# Nanobody substitutions against a Lactobacillaceae cadherin domain-containing protein

Target, a cadherin domain-containing protein from Lactobacillaceae (possibly a single domain of it): MEINDFLTIDKLGNSFLAVKGYSENKNRDSGELESYSLEISIQDEKSPFYFDLITVKVKNLNPTVAVESLKNSKTTPVKLANLQMGQFNGRIWINCTDVLPVPTSK

Starting nanobody, numbered sequentially along its chain: QVQLQESGGGLVQAGGSLRLSCAASGRISSSMFLAWFRQTPGKEREFVAAIRLRNGYTLYADSVKGRLTISRGNAKNTVSLQMNVLKPDDTAVYYCAAFLILSGSLELYWGQGTQVTVSS

Modelled complex:
């Protein structure tokens, strides 16, 4: 059974908060940085996942919202480019190709 | 860790109604969805509907909108599926499921299923 058979990425909505800074994902053997991960709070009130946390892999080693800009980690609104979700070996993956700024409304 | 018990299946004539129930026990989190899937022989299980225990938010497959309704039951950690205007194509084994998607993995638990048969 595939996750996309019953849940689609659009169910997450389009309103996201990064709730802390990036985490590094390194190759187990070489130790080289392969990607970042970011914890995201779902903020779209119409989403079935409103206020839930997800982990998004960022497939970009130089995201537009810079790694250092989130290190002092209050929550930060972001947009997630090319947000996708799927399943591999029974595990859910969620990824994007960039993390983009959004003006805060408060 | 999660046990699911379905009830309410049976034989019904086309155009009729049936109400399925599912009781969940064990390590249940309010962040879980309780859901219904169905399966006909030779096909994979098909999503029908889900409801989030925390807030009652519902999801439906497009094929069942307007005829099938998922709701939280009166008892804790129960859900029901109200099935109206039943068609022979609704004939299937209906499985209750519990799932949590937001931990970076899909944790999915299944009941044993209940047969629904819709005669023409």
């Amino acid at each position: 059974m595939e996750i996309n058979d019953f849940l689609t990425i659009d169910k997450l909505g389009n309103s996201f908060l990064a709730v802390k800074g990036y985490s590094e994902n390194k190759n187990r053997d070489s130790g080289e940085l392969e990607s970042y991960s970011l914890e995201i709070s779902i903020q779209d009130e119409k989403s079935p996942f409103y206020f839930d946390l997800i982990t998004v892999k960022v497939k970009n080693l130089n995201p537009t919202v810079a790694v250092e800009s989130l290190k002092n980690s209050k929550t930060t609104p972001v947009k997630l480019a090319n947000l996708q979700m799927g399943q591999f070996n029974g595990r859910i993956w969620i990824n994007c190709t960039d993390v983009l700024p959004v003006p805060t409304s408060k | 860790q999660v046990q699911l018990q379905e009830s309410g299946g049976g034989l019904v004539q086309a155009g009729g109604s049936l109400r399925l129930s599912c009781a969940a026990s064990g390590r249940i989190s309010s962040s879980m969805f309780l859901a219904w899937f169905r399966q006909t022989p030779g096909k994979e299980r098909e999503f029908v509907a889900a409801i989030r225990l925390r807030n009652g938010y519902t999801l439906y497959a497009d094929s069942v909108k307007g005829r099938l309704t998922i709701s939280r039951g009166n008892a804790k950690n129960t859900v029901s599926l109200q099935m109206n205007v039943l068609k022979p194509d609704d004939t299937a084994v209906y499985y209750c499921a519990a799932f949590l998607i937001l931990s970076g993995s899909l944790e999915l638990y299944w009941g044993q299923g209940t047969q629904v048969t819709v005669s023409s």

All structures and binding outcomes here were predicted by computation, with no measured affinities behind them.

## Step 1: S105W + L106W + L108M

These three CDR3 substitutions were predicted to be harmless, with no gain either. Neither the starting nanobody nor this bulkier variant could be placed reliably on the target, so there were no contacts to compare. The starting design remained the reference, the best design so far.

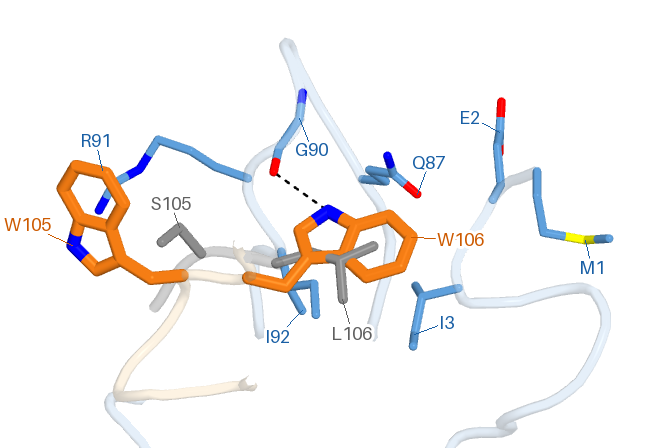
S105W and L106W near target Met1, Ile3, Arg91 and Ile92, with old side chains in gray, new ones in orange and target residues in blue. The close-ups each come from a single predicted structure, whose polar contacts are dashed; a bond that most other predictions lack is treated as absent in the text.

## Step 2: L59G

Removing this CDR2 side chain made no appreciable predicted difference. The binding position stayed uncertain, so the result said little about what position 59 needed, and the reference was unchanged.

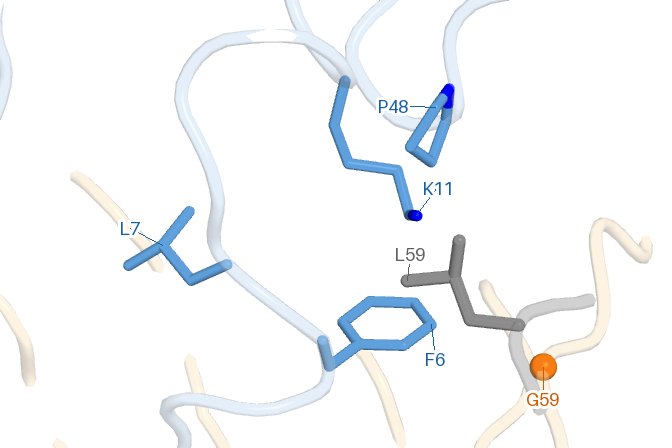
L59G with target Phe6, Leu7, Lys11 and Pro48.

## Step 3: Y57H + S103G + G104S

This combination was predicted to be helpful and became the reference. A credible binding arrangement now emerged. In CDR2, His57 hydrogen-bonded to the backbone of target Ser47 and rested against Pro48. In CDR3, Gly103 and Ser104 made backbone-to-backbone hydrogen bonds with the target's strand residues Leu53 and Ile92, respectively, and Ser104 also bonded to target Arg91.

Glycine's flexibility may have let the loop approach those strands, but no substitution could be credited individually.

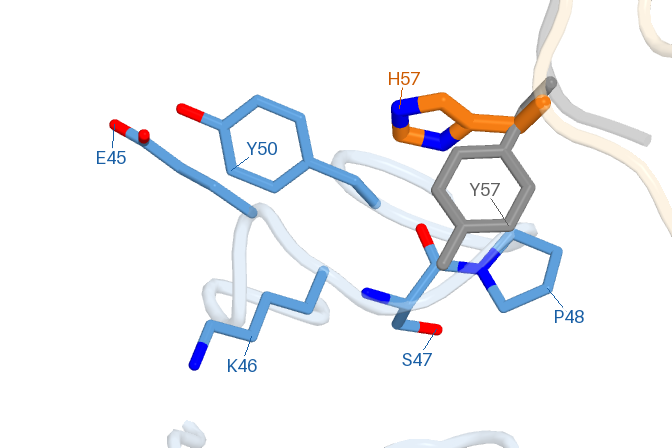
Y57H beside the target segment containing Glu45, Ser47, Pro48 and Tyr50.

## Step 4: G103F + S104Y + L106K

The prediction for these CDR3 substitutions was harmful, and they were dropped. In the reference, binder Gly103 and Ser104 bonded to the target strands, while Leu106 only grazed target Met1, Ile3, Phe6 and Gly90. The variant had no dependable placement. Aromatic rings may have crowded the close backbone approach, or lysine may have suited its largely nonpolar surroundings poorly.

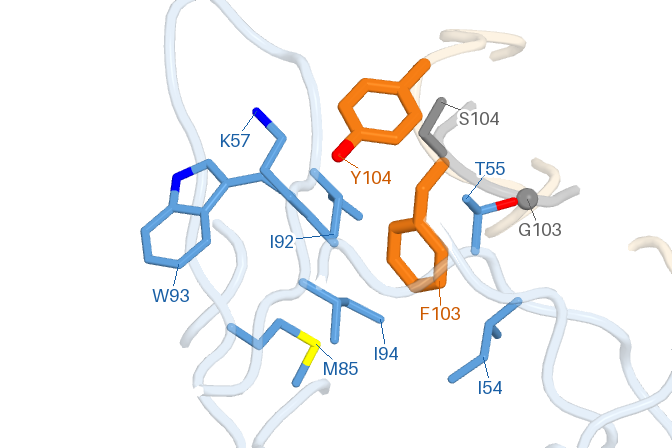
G103F and S104Y near target Ile54, Thr55, Ile92 and Trp93.

## Step 5: N55F

On its own, N55F was predicted to be helpful, and it joined the reference. Asn55 in CDR2 had made no lasting contact, whereas phenylalanine lay against target Tyr50 and Phe51. Covering these aromatic residues with another ring was the likely benefit.

Nearby, binder Arg52 gained a hydrogen bond to the backbone of target Tyr50, and binder His57 settled against target Ser47. Binder Leu59 lost its contact with target Phe49.

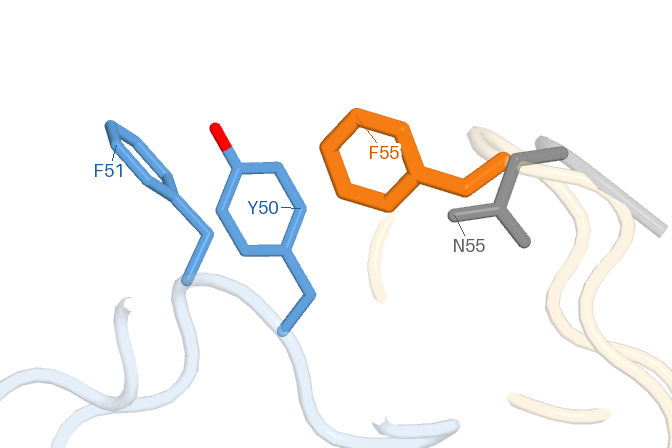
N55F with target Tyr50 and Phe51.

## Step 6: L59I

Exchanging leucine for its isomer in CDR2 also proved helpful in the prediction and was carried forward. Leu59 had contacted target Lys11 and Pro48, and Ile59 kept both while reaching Phe6 and Phe49. With size and hydrophobicity essentially unchanged, the gain probably came from shape: isoleucine branches closer to the backbone and seemed to fit better between the target's helical residues and its Pro48 loop.

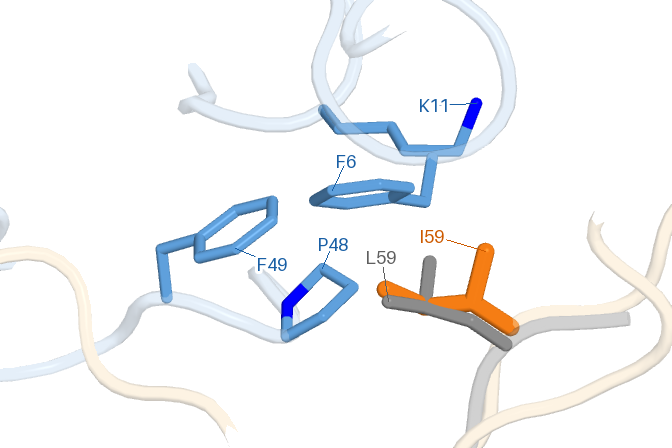
L59I among target Phe6, Lys11, Pro48 and Phe49.

## Step 7: R52T

R52T in CDR2 was predicted to be harmful and was not kept. Binder Arg52 had formed a salt bridge with target Asp52 and hydrogen bonds to the backbone of target Pro48 and Tyr50. Threonine, short and uncharged, merely leaned on Pro48, so the loss of that polar network was the likeliest cause.

Although binder Phe99 gained target Leu7, the framework lost Glu44's hydrogen bond to target Met1 and Phe47's contact with target Asp5. Binder Ile59 also left target Phe6.

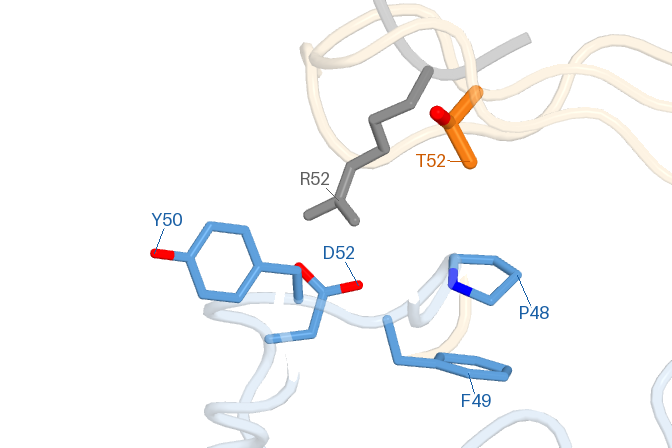
R52T with target Pro48, Phe49, Tyr50 and Asp52.

## Step 8: R54K + F55V + G103R

Together these were predicted to be severely harmful, and the reference stood. In CDR2, Lys54 lost arginine's faint contact with target Phe51, and Val55 failed to hold the contacts that phenylalanine had made with target Tyr50 and Phe51. In CDR3, Arg103 formed a salt bridge with target Glu39 but gave up glycine's backbone bonds to Leu53 and Thr55.

Binder Glu44 and Arg52 also lost their bonds to target Met1 and Tyr50, respectively. The new charge pair apparently could not offset these losses.

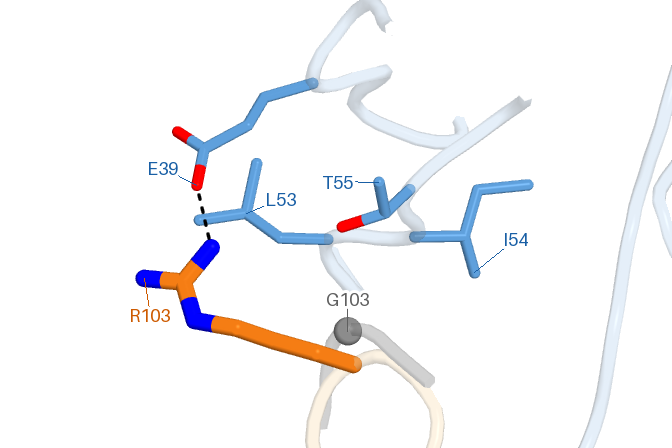
G103R with target Glu39, Leu53, Ile54 and Thr55.

## Step 9: I101L

This conservative CDR3 substitution was predicted to be harmless but was not adopted here. Ile101 had sat against target Leu7, Phe49 and Ile92. Leucine kept those partners and added Ile54, while binder Leu106 gained target Phe6. This hydrophobic patch seemed to accept either isomer, and the extra contacts brought no clear advantage.

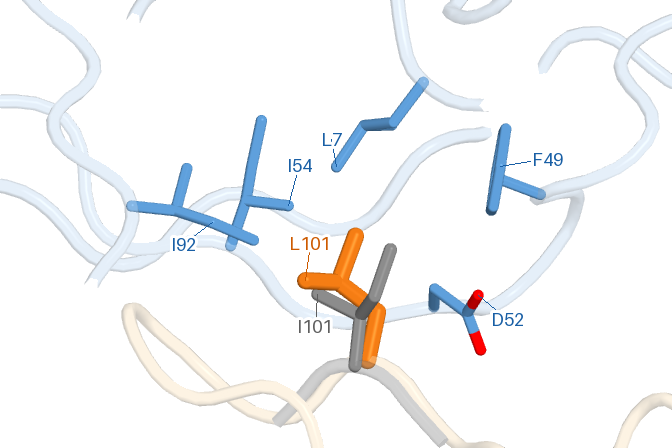
I101L with target Leu7, Phe49, Ile54 and Ile92.

## Step 10: L108E

Placing an acid at this CDR3 position was predicted to be harmful, so Leu108 stayed. Both side chains only brushed target Met1, and the direct contacts did not explain the result.

Elsewhere, binder Phe33 and Ala50 gained nonpolar contacts and binder Arg54 paired with target Asp52. However, binder Glu44, Arg52 and Ile59 lost their interactions with target Met1, Tyr50 and Phe49, respectively, suggesting an unfavorable shift across the interface.

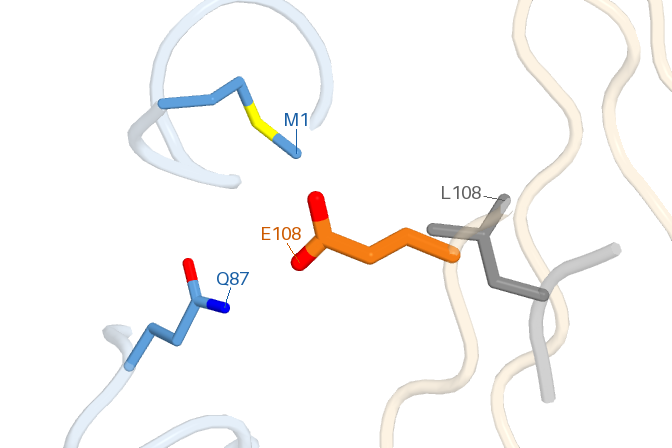
L108E near target Met1 and Gln87.

## Step 11: F99L

F99L in CDR3 came out as harmless in the prediction, leaving the reference as it was. Leucine preserved phenylalanine's contact with target Phe6, suggesting that a nonpolar side chain sufficed without a ring. Binder Phe33, Phe37 and Arg45 gained interactions with target Phe6, Ile3 and Glu2, respectively, while binder Leu106 lost target Ile3.

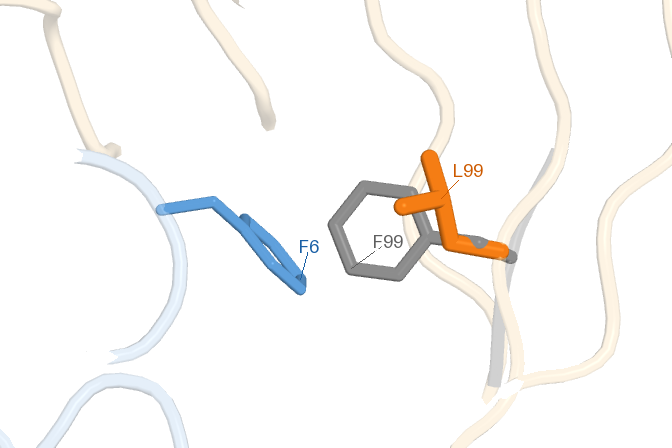
F99L beside target Phe6.

## Step 12: F33V + I59L + S105H

This set was predicted to be very harmful and was discarded. In CDR1, Phe33 had covered target Pro48 and Phe49, but valine reached only Pro48. Returning position 59 to leucine also gave up target Phe49. His105, like serine, barely met the target.

Framework contacts were rearranged too, with binder Glu44 losing target Met1 and binder Phe47 losing target Asp5. Uncovering target Phe49 from two sides was a plausible cause, though the substitutions were not separated.

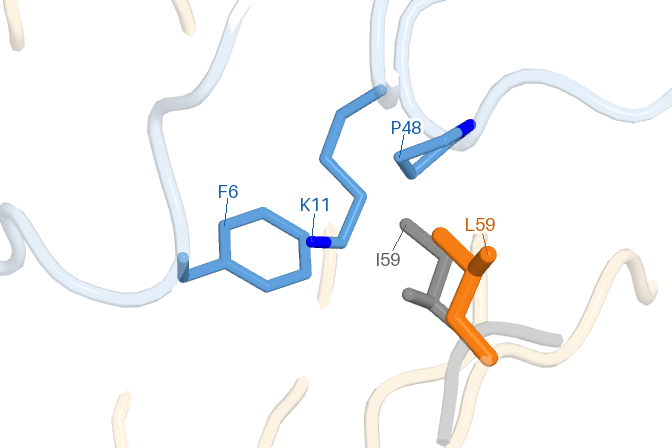
I59L with target Phe6, Lys11 and Pro48, the earlier binder superimposed on the new pose.

## Step 13: R54H

The prediction rated R54H harmless, with no gain to carry forward. Arg54 in CDR2 had only skimmed target Phe51, and histidine made no persistent contact. Unlike binder Arg52, this arginine appeared to contribute little.

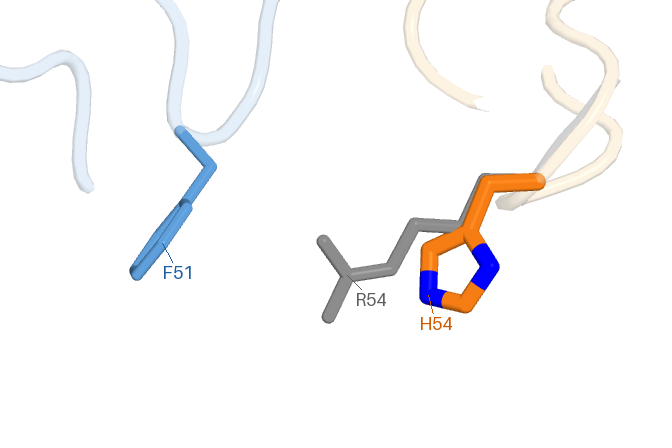
R54H near target Phe51.

## Step 14: F33I + I101V + S105T

These substitutions were predicted to be strongly harmful and were set aside. The variant could no longer be positioned with confidence. In the reference, binder Phe33 and Ile101 both contacted target Phe49, while Ser105 was peripheral. Shrinking both hydrophobic side chains may have left that patch underfilled, although no new contacts were available to confirm it.

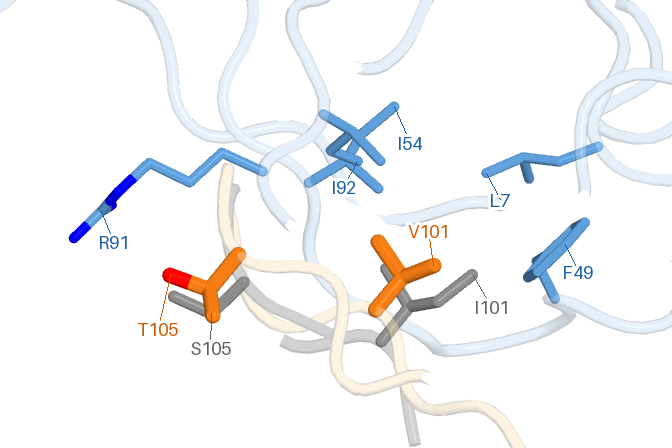
I101V and S105T with target Leu7, Phe49, Ile54, Arg91 and Ile92.

## Step 15: F33L + S104Q + S105W

A large harmful effect was predicted for this trio, which was not retained. Leu33 kept target Phe49 but lost Pro48, and binder Glu44 lost its bond to target Met1.

CDR3 actually gained contacts. Gln104 preserved serine's bonds to target Arg91 and Ile92, both Gln104 and Trp105 lay against Arg91, and Leu106 engaged target Gly90 and Ile92. Those additions did not rescue the design, perhaps because binder Phe33 mattered more or because the bulkier loop was strained.

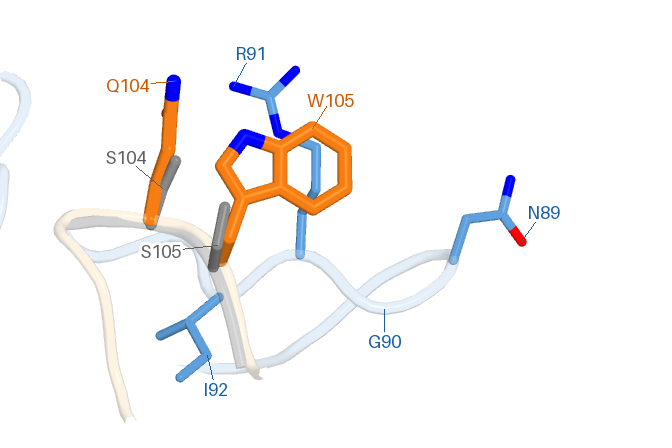
S104Q and S105W with target Asn89, Gly90, Arg91 and Ile92.

## Step 16: M32Y + L100R + I101L

This combination was predicted to be helpful and became the reference. As in step 9, Leu101 added target Ile54 to its hydrophobic partners and binder Leu106 gained target Phe6. Binder Ser104 lost its backbone bond to target Ile92.

Because I101L alone had been neutral, the gain presumably required M32Y in CDR1, L100R in CDR3, or both. The contacts did not explain it: neither Met32 nor Tyr32 held the target, and Arg100 lost leucine's marginal contact with target Asp52. An effect on loop shape or overall charge was possible.

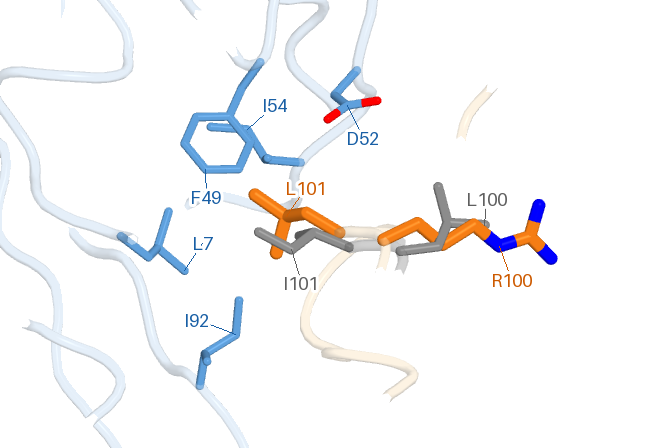
I101L and L100R with target Leu7, Phe49, Asp52, Ile54 and Ile92.

## Step 17: R52I + F99L + S105R

The predicted effect here was severely harmful, so the reference was kept. No reliable complex emerged. Isoleucine could not supply binder Arg52's salt bridge or side-chain hydrogen bonds, making it the leading suspect in light of step 7. F99L had been harmless on an earlier reference and Ser105 had little contact to lose, but neither substitution could be cleared.

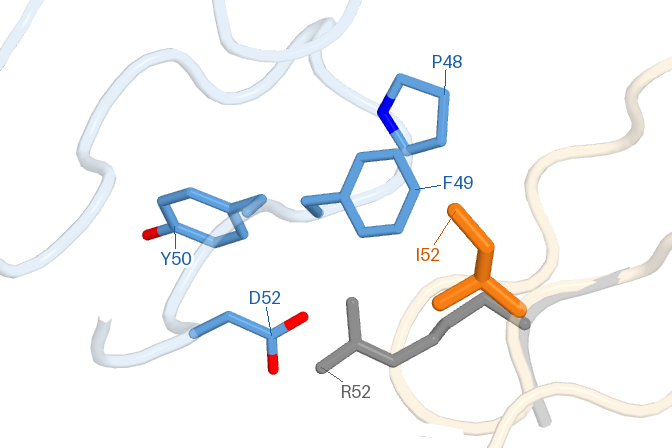
R52I with target Pro48, Phe49, Tyr50 and Asp52, the variant superimposed on the earlier design's pose.

## Step 18: R52N + H57L + S105L

These substitutions were predicted to be harmful and were not adopted. Binder Asn52 kept a hydrogen bond to target Pro48 but lost Tyr50 and the Asp52 salt bridge. Leu57 still touched target Pro48 but lacked histidine's bonds to the Glu45 and Ser47 backbone. Leu105 remained marginal.

Binder Ser104 and Leu106 gained interactions with target Ile92, while binder Gly103 lost target Thr55. The weakened polar hold of CDR2 on the target loop probably outweighed those gains.

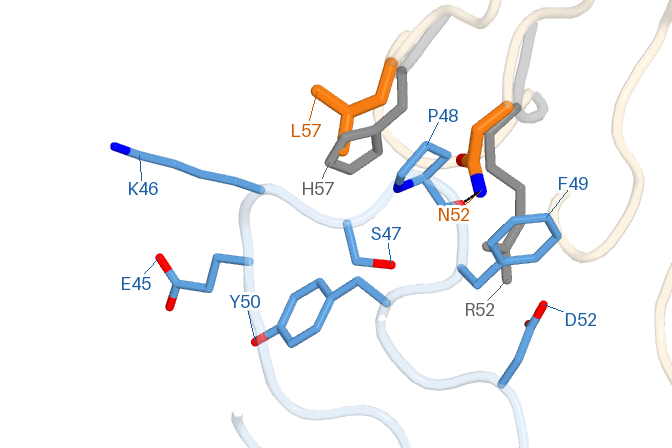
H57L and R52N along the target segment from Glu45 to Asp52.

## The resulting design

The best design overall came from step 16 and carried M32Y + N55F + Y57H + L59I + L100R + I101L + S103G + G104S. Its predicted binding was far better than that of the start, and its interface was modelled with confidence.

Its sequence: QVQLQESGGGLVQAGGSLRLSCAASGRISSSYFLAWFRQTPGKEREFVAAIRLRFGHTIYADSVKGRLTISRGNAKNTVSLQMNVLKPDDTAVYYCAAFRLLGSSLELYWGQGTQVTVSS

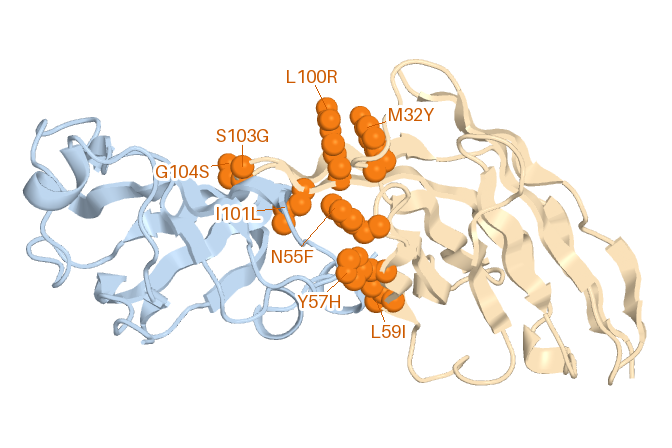
The whole final complex, with the target in pale blue, the binder in pale orange and side chains differing from the start as orange spheres.

## What the predictions favored for this target

The predictions favored a polar hold on the target segment from Glu45 to Asp52. Binder Arg52 had the length and charge to reach both the loop backbone and target Asp52, and every variant replacing it fared worse. Binder His57 added backbone hydrogen bonds, although it was never tested alone.

Around target Phe6, Leu7, Pro48 and Phe49, they favored well-fitted hydrophobic side chains: isoleucine at binder position 59, leucine or isoleucine at 101, phenylalanine or leucine at 99, and probably phenylalanine at 33. Every smaller residue at 33 came with a large loss, but always alongside other substitutions, including one at 105. Binder Phe55 supplied a separately demonstrated predicted gain against target Tyr50 and Phe51.

At the target strands, the favored design used a small Gly103 to bond with the Leu53 and Thr55 backbone and a polar Ser104 to engage Arg91. Binder Leu106 and the framework residues Phe37, Glu44 and Phe47 covered the target's N-terminal region, and loss of Glu44's bond to target Met1 repeatedly accompanied poorer predictions.

The substitutions to avoid were those that removed binder Arg52 or put glutamate at 108 and, on evidence from combinations only, those that added bulk at 103 or reduced coverage of target Pro48 and Phe49. Varying the peripheral binder positions 54 and 105 never yielded a predicted gain.